# Designing a nanobody against phytoene synthase

Target, phytoene synthase from Sphingomonadales: MNAVLDLDPPTRLAIAYARSDIRSAFALLLQIDNRFADILRNSREPMIAQIKMAWWREAFASAAETRPKGEPLLQALNETGGRIPLSALEALASAWEHLLGHEQFSQEAIDTHSELRAEAIFKTYATWMGSMDDMHPIGRSWAFETLRMGFPERFADCTMPSAPLPKARALRPLSILTMSVRTGSGLRLILHALTGV

Starting nanobody, numbered sequentially along the chain: QVQLVESGGGMVQPGGSLRLSCAASGFTVGSYWMSWVRRAPGKGPEWVSVIRSKSSRASYADSVEGRFTISRDNAKNTLYLQMNSLKPEDTALYYCARIDGPDFLLGGDYWGQGTQVTVSS

Modelled complex:
């Protein structure tokens, strides 16, 4: 089942610009990220959210043939043939676990969350493209802004430095994700996707 | 074919104890996360406890923490719930479940028939 339709249009645009051989794996990382955001958003009891995250971690660490069959994203993970490293999945889980139980996010919690999501998604993608460039600064900026947009009531006076977008066409999906939280203009985002500016 | 059969329910006075059993067939109980869920009269399902695969690590709902203990016996392929210091609000139909996905409240796709626990004077 293709769950890409559950992702917002800017994220789908970024996926469309990914190289075809890793597009499904990139989409899957973003789908799992969204699922973990939903656990934080929808769970009224932090302990239940924590237990759900532990279940995901165990499933990620399991051999593909032994993973539970009742979760479509795990079946999609099996189909990636190990393309997504376990360390990326664990970093993603850790990022969202770090926010559980907080009515208000501290600057420290946001910094840790943003670093781990940048590690899980932006570094992983850059590694697939063979880039030696450090994508953590723009990844942290993207993670911060998506978190703020998704959970505005939980922010106090927290900040995150912005960073220059990468110019390389191979890294365009990452710059599309980041530009999408910097502009409210769909036309500007499409122009960036096409031109890199 | 996966089957789960609960037993050990009954009527007991407040402060009493019961031990529920869940006999599993068609799969190895130690290979899955297993849970207990209860449904009180007029209420929706409530998660009670979960035990992780291949370990004794367990978690409990706040309402039963310190009073209930989940365990399993892999040799008998059976899950247990030891319930102590029972209260009238523990009255419910108790189900065991194999966890196939992250929604522990619904117990995944595999449920037993349930065993009734009634706590009243």
């Amino acid at each position: 089942m293709n769950a890409v339709l559950d992702l917002d249009p800017p994220t789908r645009l970024a996926i469309a610009y990914a190289r075809s051989d890793i597009r499904s794996a990139f989409a899957l990382l973003l789908q799992i990220d969204n699922r973990f955001a939903d656990i934080l958003r929808n769970s009224r009891e932090p302990m239940i959210a924590q237990i759900k995250m532990a279940w995901w971690r165990e499933a990620f660490a399991s051999a593909a043939e032994t993973r539970p069959k009742g979760e479509p994203l795990l079946q999609a993970l099996n189909e990636t043939g190990g393309r997504i490293p376990l360390s990326a999945l664990e970093a993603l889980a850790s990022a969202w676990e770090h926010l559980l139980g907080h009515e208000q996010f501290s600057q420290e919690a946001i910094d840790t969350h943003s670093e781990l999501r940048a590690e899980a998604i932006f570094k992983t993608y850059a590694t697939w493209m063979g880039s030696m460039d450090d994508m953590h600064p723009i990844g942290r900026s993207w993670a911060f802004e998506t978190l703020r947009m998704g959970f505005p009531e939980r922010f106090a006076d927290c900040t995150m430095p912005s960073a220059p977008l990468p110019k390389a066409r191979a890294l365009r999906p990452l710059s599309i994700l980041t530009m999408s939280v910097r502009t409210g203009s769909g036309l500007r985002l499409i122009l960036h996707a096409l031109t890199g500016v | 074919q996966v089957q789960l059969v609960e037993s050990g329910g009954g009527m007991v006075q407040p402060g009493g104890s019961l031990r529920l059993s869940c006999a599993a067939s068609g799969f190895t109980v130690g290979s899955y996360w297993m849970s207990w869920v209860r449904r009180a009269p007029g209420k929706g399902p409530e998660w009670v406890s979960v035990i992780r695969s291949k370990s004794s690590r367990a978690s409990y709902a706040d309402s039963v923490e310190g009073r209930f203990t989940i365990s399993r016996d892999n040799a008998k392929n059976t899950l247990y719930l030891q319930m102590n210091s029972l209260k009238p609000e523990d009255t419910a139909l108790y189900y065991c479940a194999r966890i196939d996905g992250p929604d522990f409240l619904l117990g995944g796709d595999y449920w037993g028939q349930g065993t009734q626990v009634t706590v009243s004077s």

All structures and binding effects here are computed rather than measured.

## Design 1: R to K at position 52, G to V at position 101

Our model estimates that these mutations diminish binding. Beforehand, binder R52 in CDR2 grazes target A54 and E58, and binder G101 in CDR3 grazes target W55. The mutant cannot be placed reliably. Valine may restrict a loop that needs glycine's flexibility, but the shorter lysine could also be responsible. The starting nanobody remains the working design.

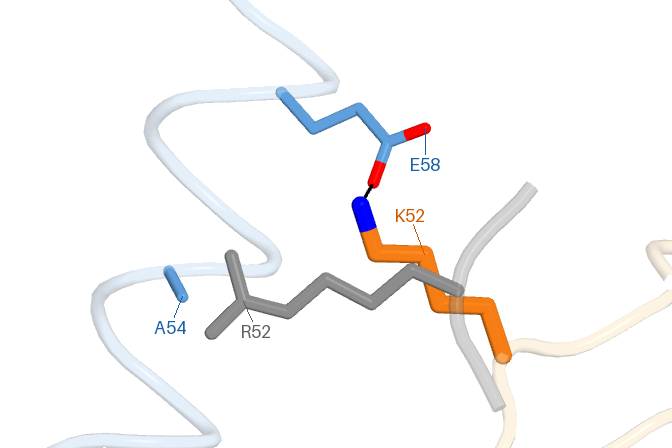
R to K at position 52 beside target A54 and E58, with the old side chain gray, the new one orange and target residues blue. In every panel, a dashed line is a polar contact in that particular model; only those that persist from model to model count as bonds in the text.

## Design 2: G to R at position 30

Bottom line on this mutation: predicted binding is essentially unaffected. Neither glycine nor arginine at this CDR1 position keeps contact with the target, so the added charge apparently finds no partner. The mutation is not kept.

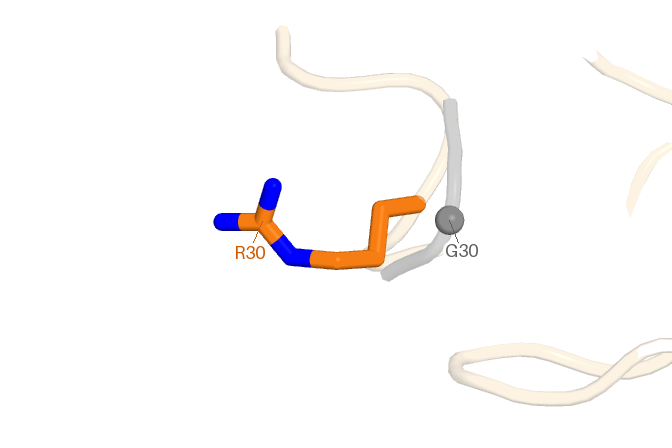
G to R at position 30, with no target residue near enough to draw.

## Design 3: F to V at position 104

The predicted effect of this mutation on binding is positive. In CDR3, F104 rests against target I51 and W55. Valine keeps both contacts and adds target K52. Nearby, binder P102 gains contact with target E71, and binder L105 with target I48. A smaller side chain may let the loop settle more closely against the target helix. This becomes the working design.

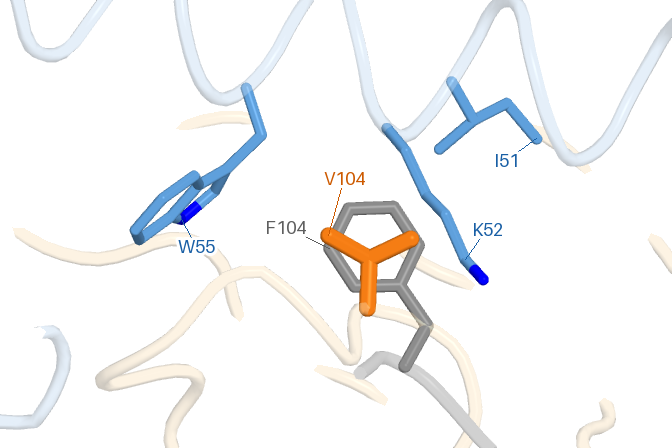
F to V at position 104, with target I51, K52 and W55.

## Design 4: R to W at position 52, L to I at position 105

Our model estimates that this pair greatly diminishes binding. In the working design, R52 lightly touches target A54 and E58, while L105 in CDR3 makes a hydrophobic contact with target I48. No dependable pose emerges for the mutant, so contacts cannot assign the loss to either mutation. Both are dropped.

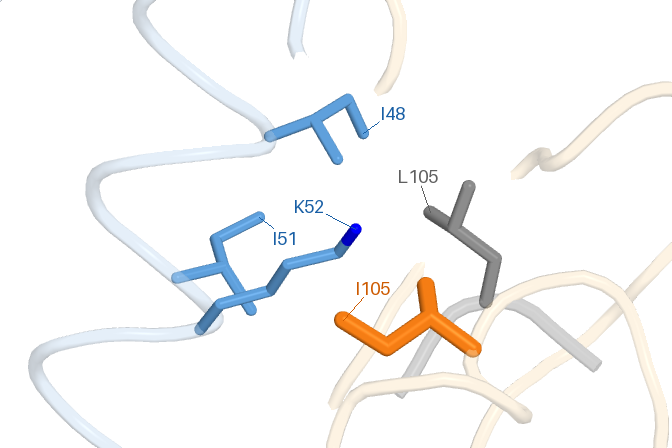
L to I at position 105, with target I48, I51 and K52.

## Design 5: S to N at position 53, L to W at position 105

Bottom line on these mutations: poorer predicted binding. Binder S53 in CDR2 hydrogen-bonds to target E58, and binder L105 leans on target I48. Both replacements are larger and might disturb those contacts, but the mutant's placement is too uncertain to tell. The working design stands.

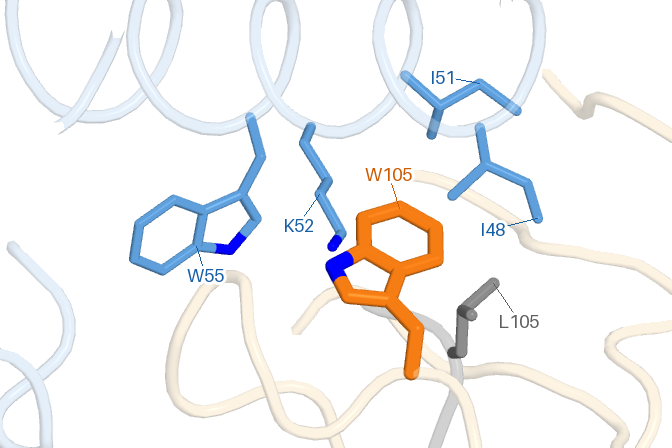
L to W at position 105, with target I48, I51, K52 and W55.

## Design 6: R to W at position 52, K to A at position 54

The computed effect of this CDR2 pair on binding is negative. Binder W52 rests on target A54, where arginine only brushes target A54 and E58. Binder position 54 has no lasting contact before or after. Removing two positive charges near an acidic residue might be costly, though the contacts themselves do not explain the loss. Neither mutation is kept.

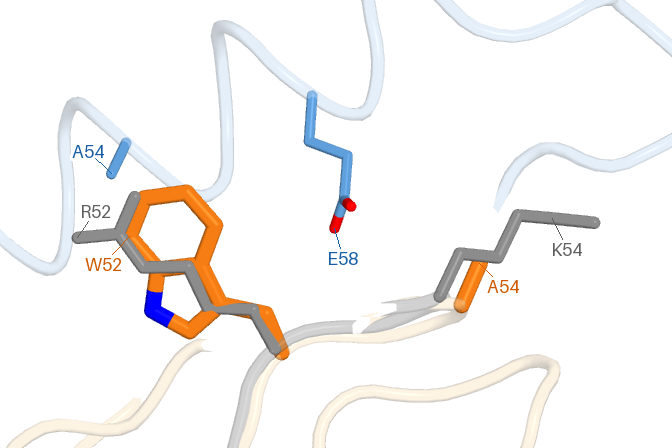
R to W at position 52 and K to A at position 54, with target A54 and E58.

## Design 7: K to A at position 54

Our model estimates that this mutation alone leaves binding about the same. Unlike lysine, the alanine sits against target E58 and forms a backbone hydrogen bond to it, yet these contacts bring no clear benefit. This suggests that the loss in design 6 involves binder W52, alone or in combination. The working design keeps K54.

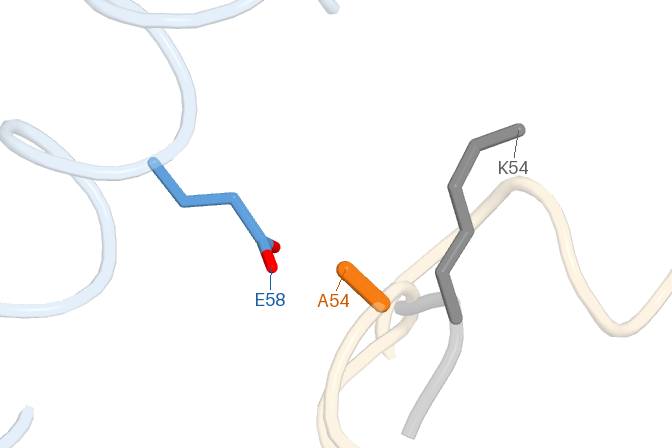
K to A at position 54, with target E58.

## Design 8: L to P at position 106

Bottom line on this mutation: poorer modelled binding. Binder L106 in CDR3 has no stable target contact, yet the proline mutant lacks a convincing pose. Proline constrains the backbone and removes an amide hydrogen, so it may distort the loop that presents the neighboring contact residues. L106 stays.

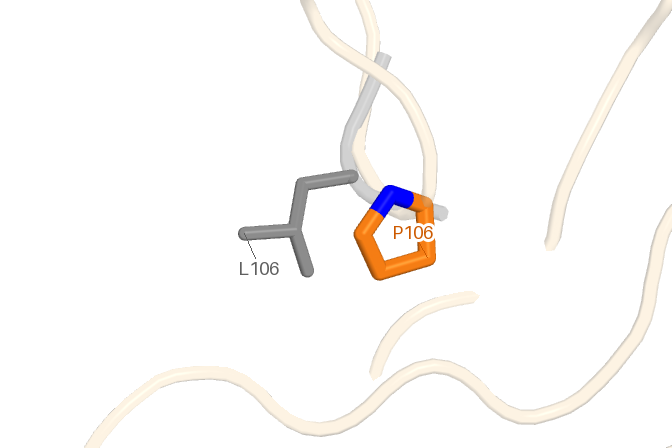
L to P at position 106, laid onto the earlier design's pose, with no target residue close enough to show.

## Design 9: L to I at position 105

The predicted effect of this mutation on binding is strongly negative. Binder L105 contacts target I48, whereas the isoleucine mutant cannot be positioned with confidence. Isoleucine is the same size but branches nearer the backbone, which may fit poorly in this version of the nanobody. This mutation could by itself account for design 4, and it is not kept.

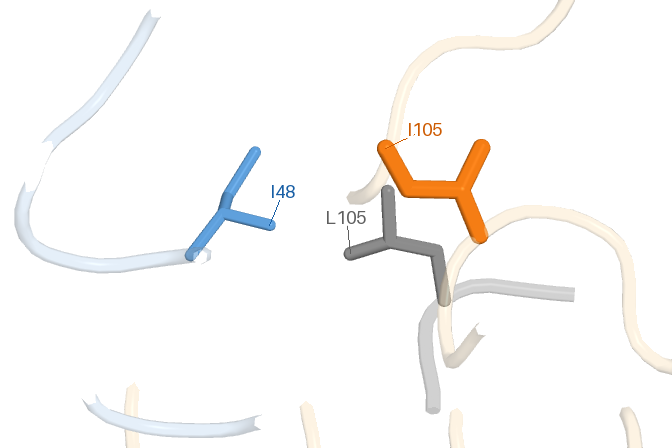
L to I at position 105, with target I48.

## Design 10: G to R at position 30, K to A at position 54

Our model estimates that this pair does not appreciably change binding. Binder position 30 still finds no steady partner, and binder A54 only skims target E58, which lysine does not steadily touch. Two individually neutral mutations remain neutral together, and the working design is unchanged.

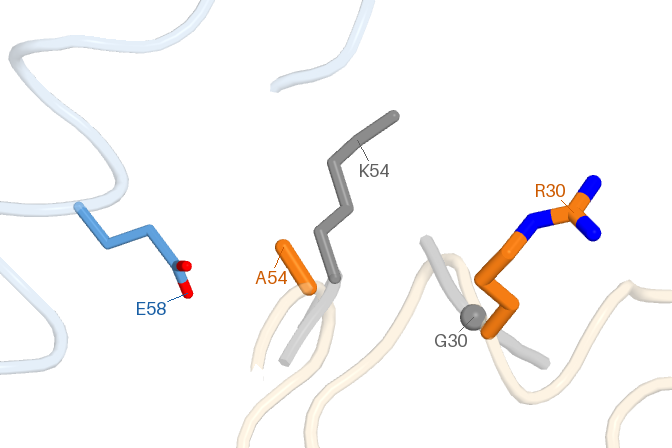
G to R at position 30 and K to A at position 54, with target E58.

## Design 11: V to F at position 29, L to I at position 105

Bottom line on this pair: greatly improved predicted binding. Where binder L105 meets target I48, I105 lies against target I51, K52 and W55, a largely nonpolar surface suited to isoleucine. Position 29 in CDR1 makes no steady contact as either residue, but its neighbors now engage. Binder S31 hydrogen-bonds to the backbone of target T66, while binder Y32 rests on target P68 and hydrogen-bonds to the backbone of target K69.

In exchange, the binder's framework W47 loses contact with target M47 and I51, and binder D100 loses its backbone hydrogen bond with target G70.

Only F29 separates this design from design 9. It may reshape CDR1 and favor an arrangement in which I105 fits, although it is never tested alone. Both mutations enter the working design.

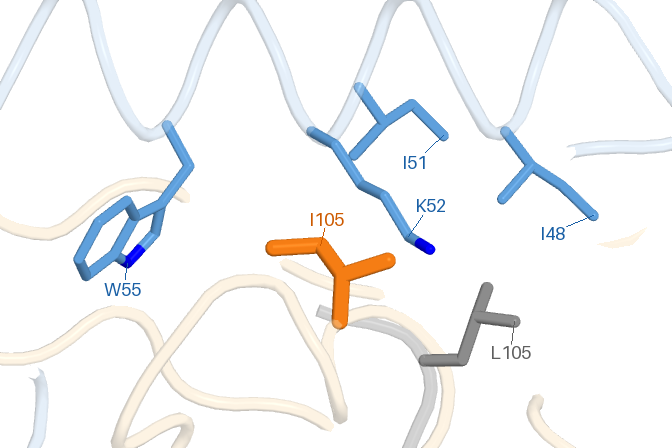
L to I at position 105, with target I48, I51, K52 and W55.

## Design 12: S to A at position 31, K to E at position 54

The expected effect of these mutations on binding is strongly negative, and no trustworthy pose results. Alanine lacks the hydroxyl with which binder S31 can bond to the backbone of target T66. Binder K54 lightly touches target E58 and T66, so glutamate there might repel E58. Either change could matter, and both are discarded.

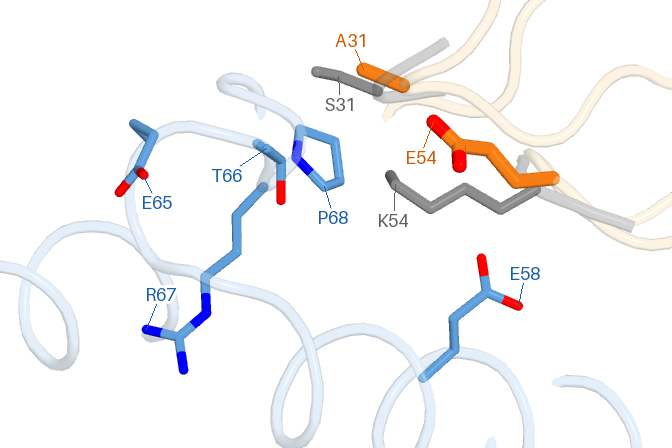
S to A at position 31 and K to E at position 54, with target E58 and E65 through P68.

## Design 13: W to H at position 33, S to W at position 59

Our model estimates that this pair sharply diminishes binding. Binder W33 in CDR1 covers target I51, A54, W55 and E58 and hydrogen-bonds to E58, while binder S59 in CDR2 touches target I51. Histidine may cover too little surface, or tryptophan may crowd position 59. With the mutant's pose unresolved, the cause stays open. Neither is adopted.

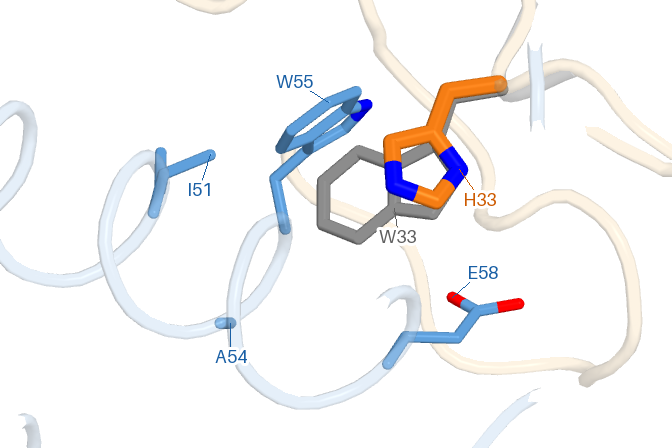
W to H at position 33, laid onto the earlier design's pose, with target I51, A54, W55 and E58.

## Design 14: I to Y at position 105

Bottom line on this mutation: much poorer predicted binding. Tyrosine meets target I48 instead of I51, K52 and W55, and the pose shifts. Binder S31 and Y32 lose their hydrogen bonds to the target loop, and binder P102 loses contact with target K52. The bulky ring probably cannot fit where isoleucine does. I105 stays.

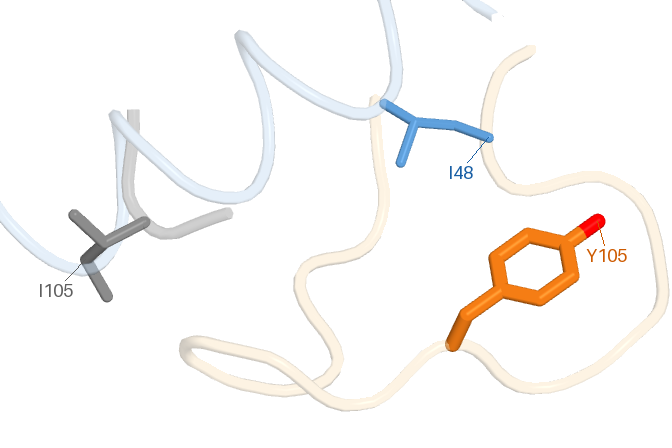
I to Y at position 105, with the old binder laid onto the new pose beside target I48.

## Design 15: R to W at position 52, V to S at position 104

The predicted effect of this pair on binding is positive. Binder W52 lies against target A54 and E58, which arginine only grazes. V104 has no steady contact in the working design, and neither does serine. Binder W47 regains target M47, and binder S53 adds a backbone hydrogen bond to target E58.

Tryptophan's broad ring may suit this arrangement better than that of design 6, or serine may help by making a noncontacting position more polar. The two contributions cannot be separated, and both mutations are kept.

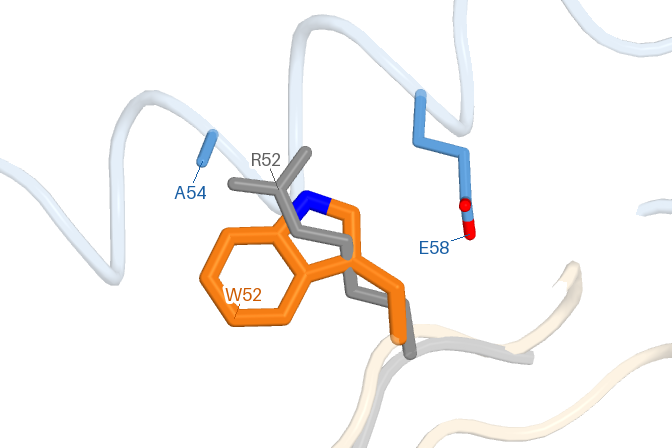
R to W at position 52, with target A54 and E58.

## The final design and what the target favors

Design 15 is the best overall, with a confidently modelled interface and far better predicted binding than the start. It carries V to F at position 29, R to W at position 52, F to S at position 104 and L to I at position 105.

Final sequence: QVQLVESGGGMVQPGGSLRLSCAASGFTFGSYWMSWVRRAPGKGPEWVSVIWSKSSRASYADSVEGRFTISRDNAKNTLYLQMNSLKPEDTALYYCARIDGPDSILGGDYWGQGTQVTVSS

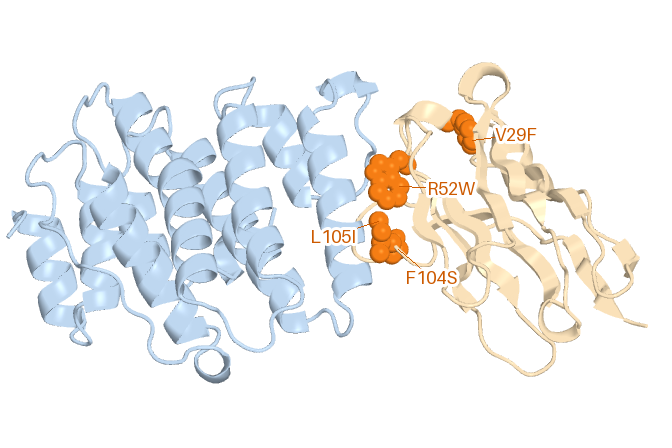
The whole final complex, with the target pale blue, the binder pale orange and side chains that differ from the start as orange spheres.

The predictions favor hydrophobic coverage of the target's helical surface around I51, A54 and W55. The binder supplies aromatic W33, W47 and W52 together with compact, nonpolar P102 and I105. Its small S59 touches target I51, and its L106 covers target I48.

They also favor hydrogen-bonding groups around that patch. Binder W33 and S53 pair with target E58, while binder S31 and Y32 reach the target's loop backbone at T66 and K69. Binder position 104 does well with a small residue.

Changes to avoid, by these predictions, are bulky aromatics at binder position 105, proline at 106, and the paired mutations tried at 31 and 54 or at 33 and 59. Context matters too: I105 is favored only alongside F29, and W52 only alongside F29, S104 and I105, so these residues are best carried together.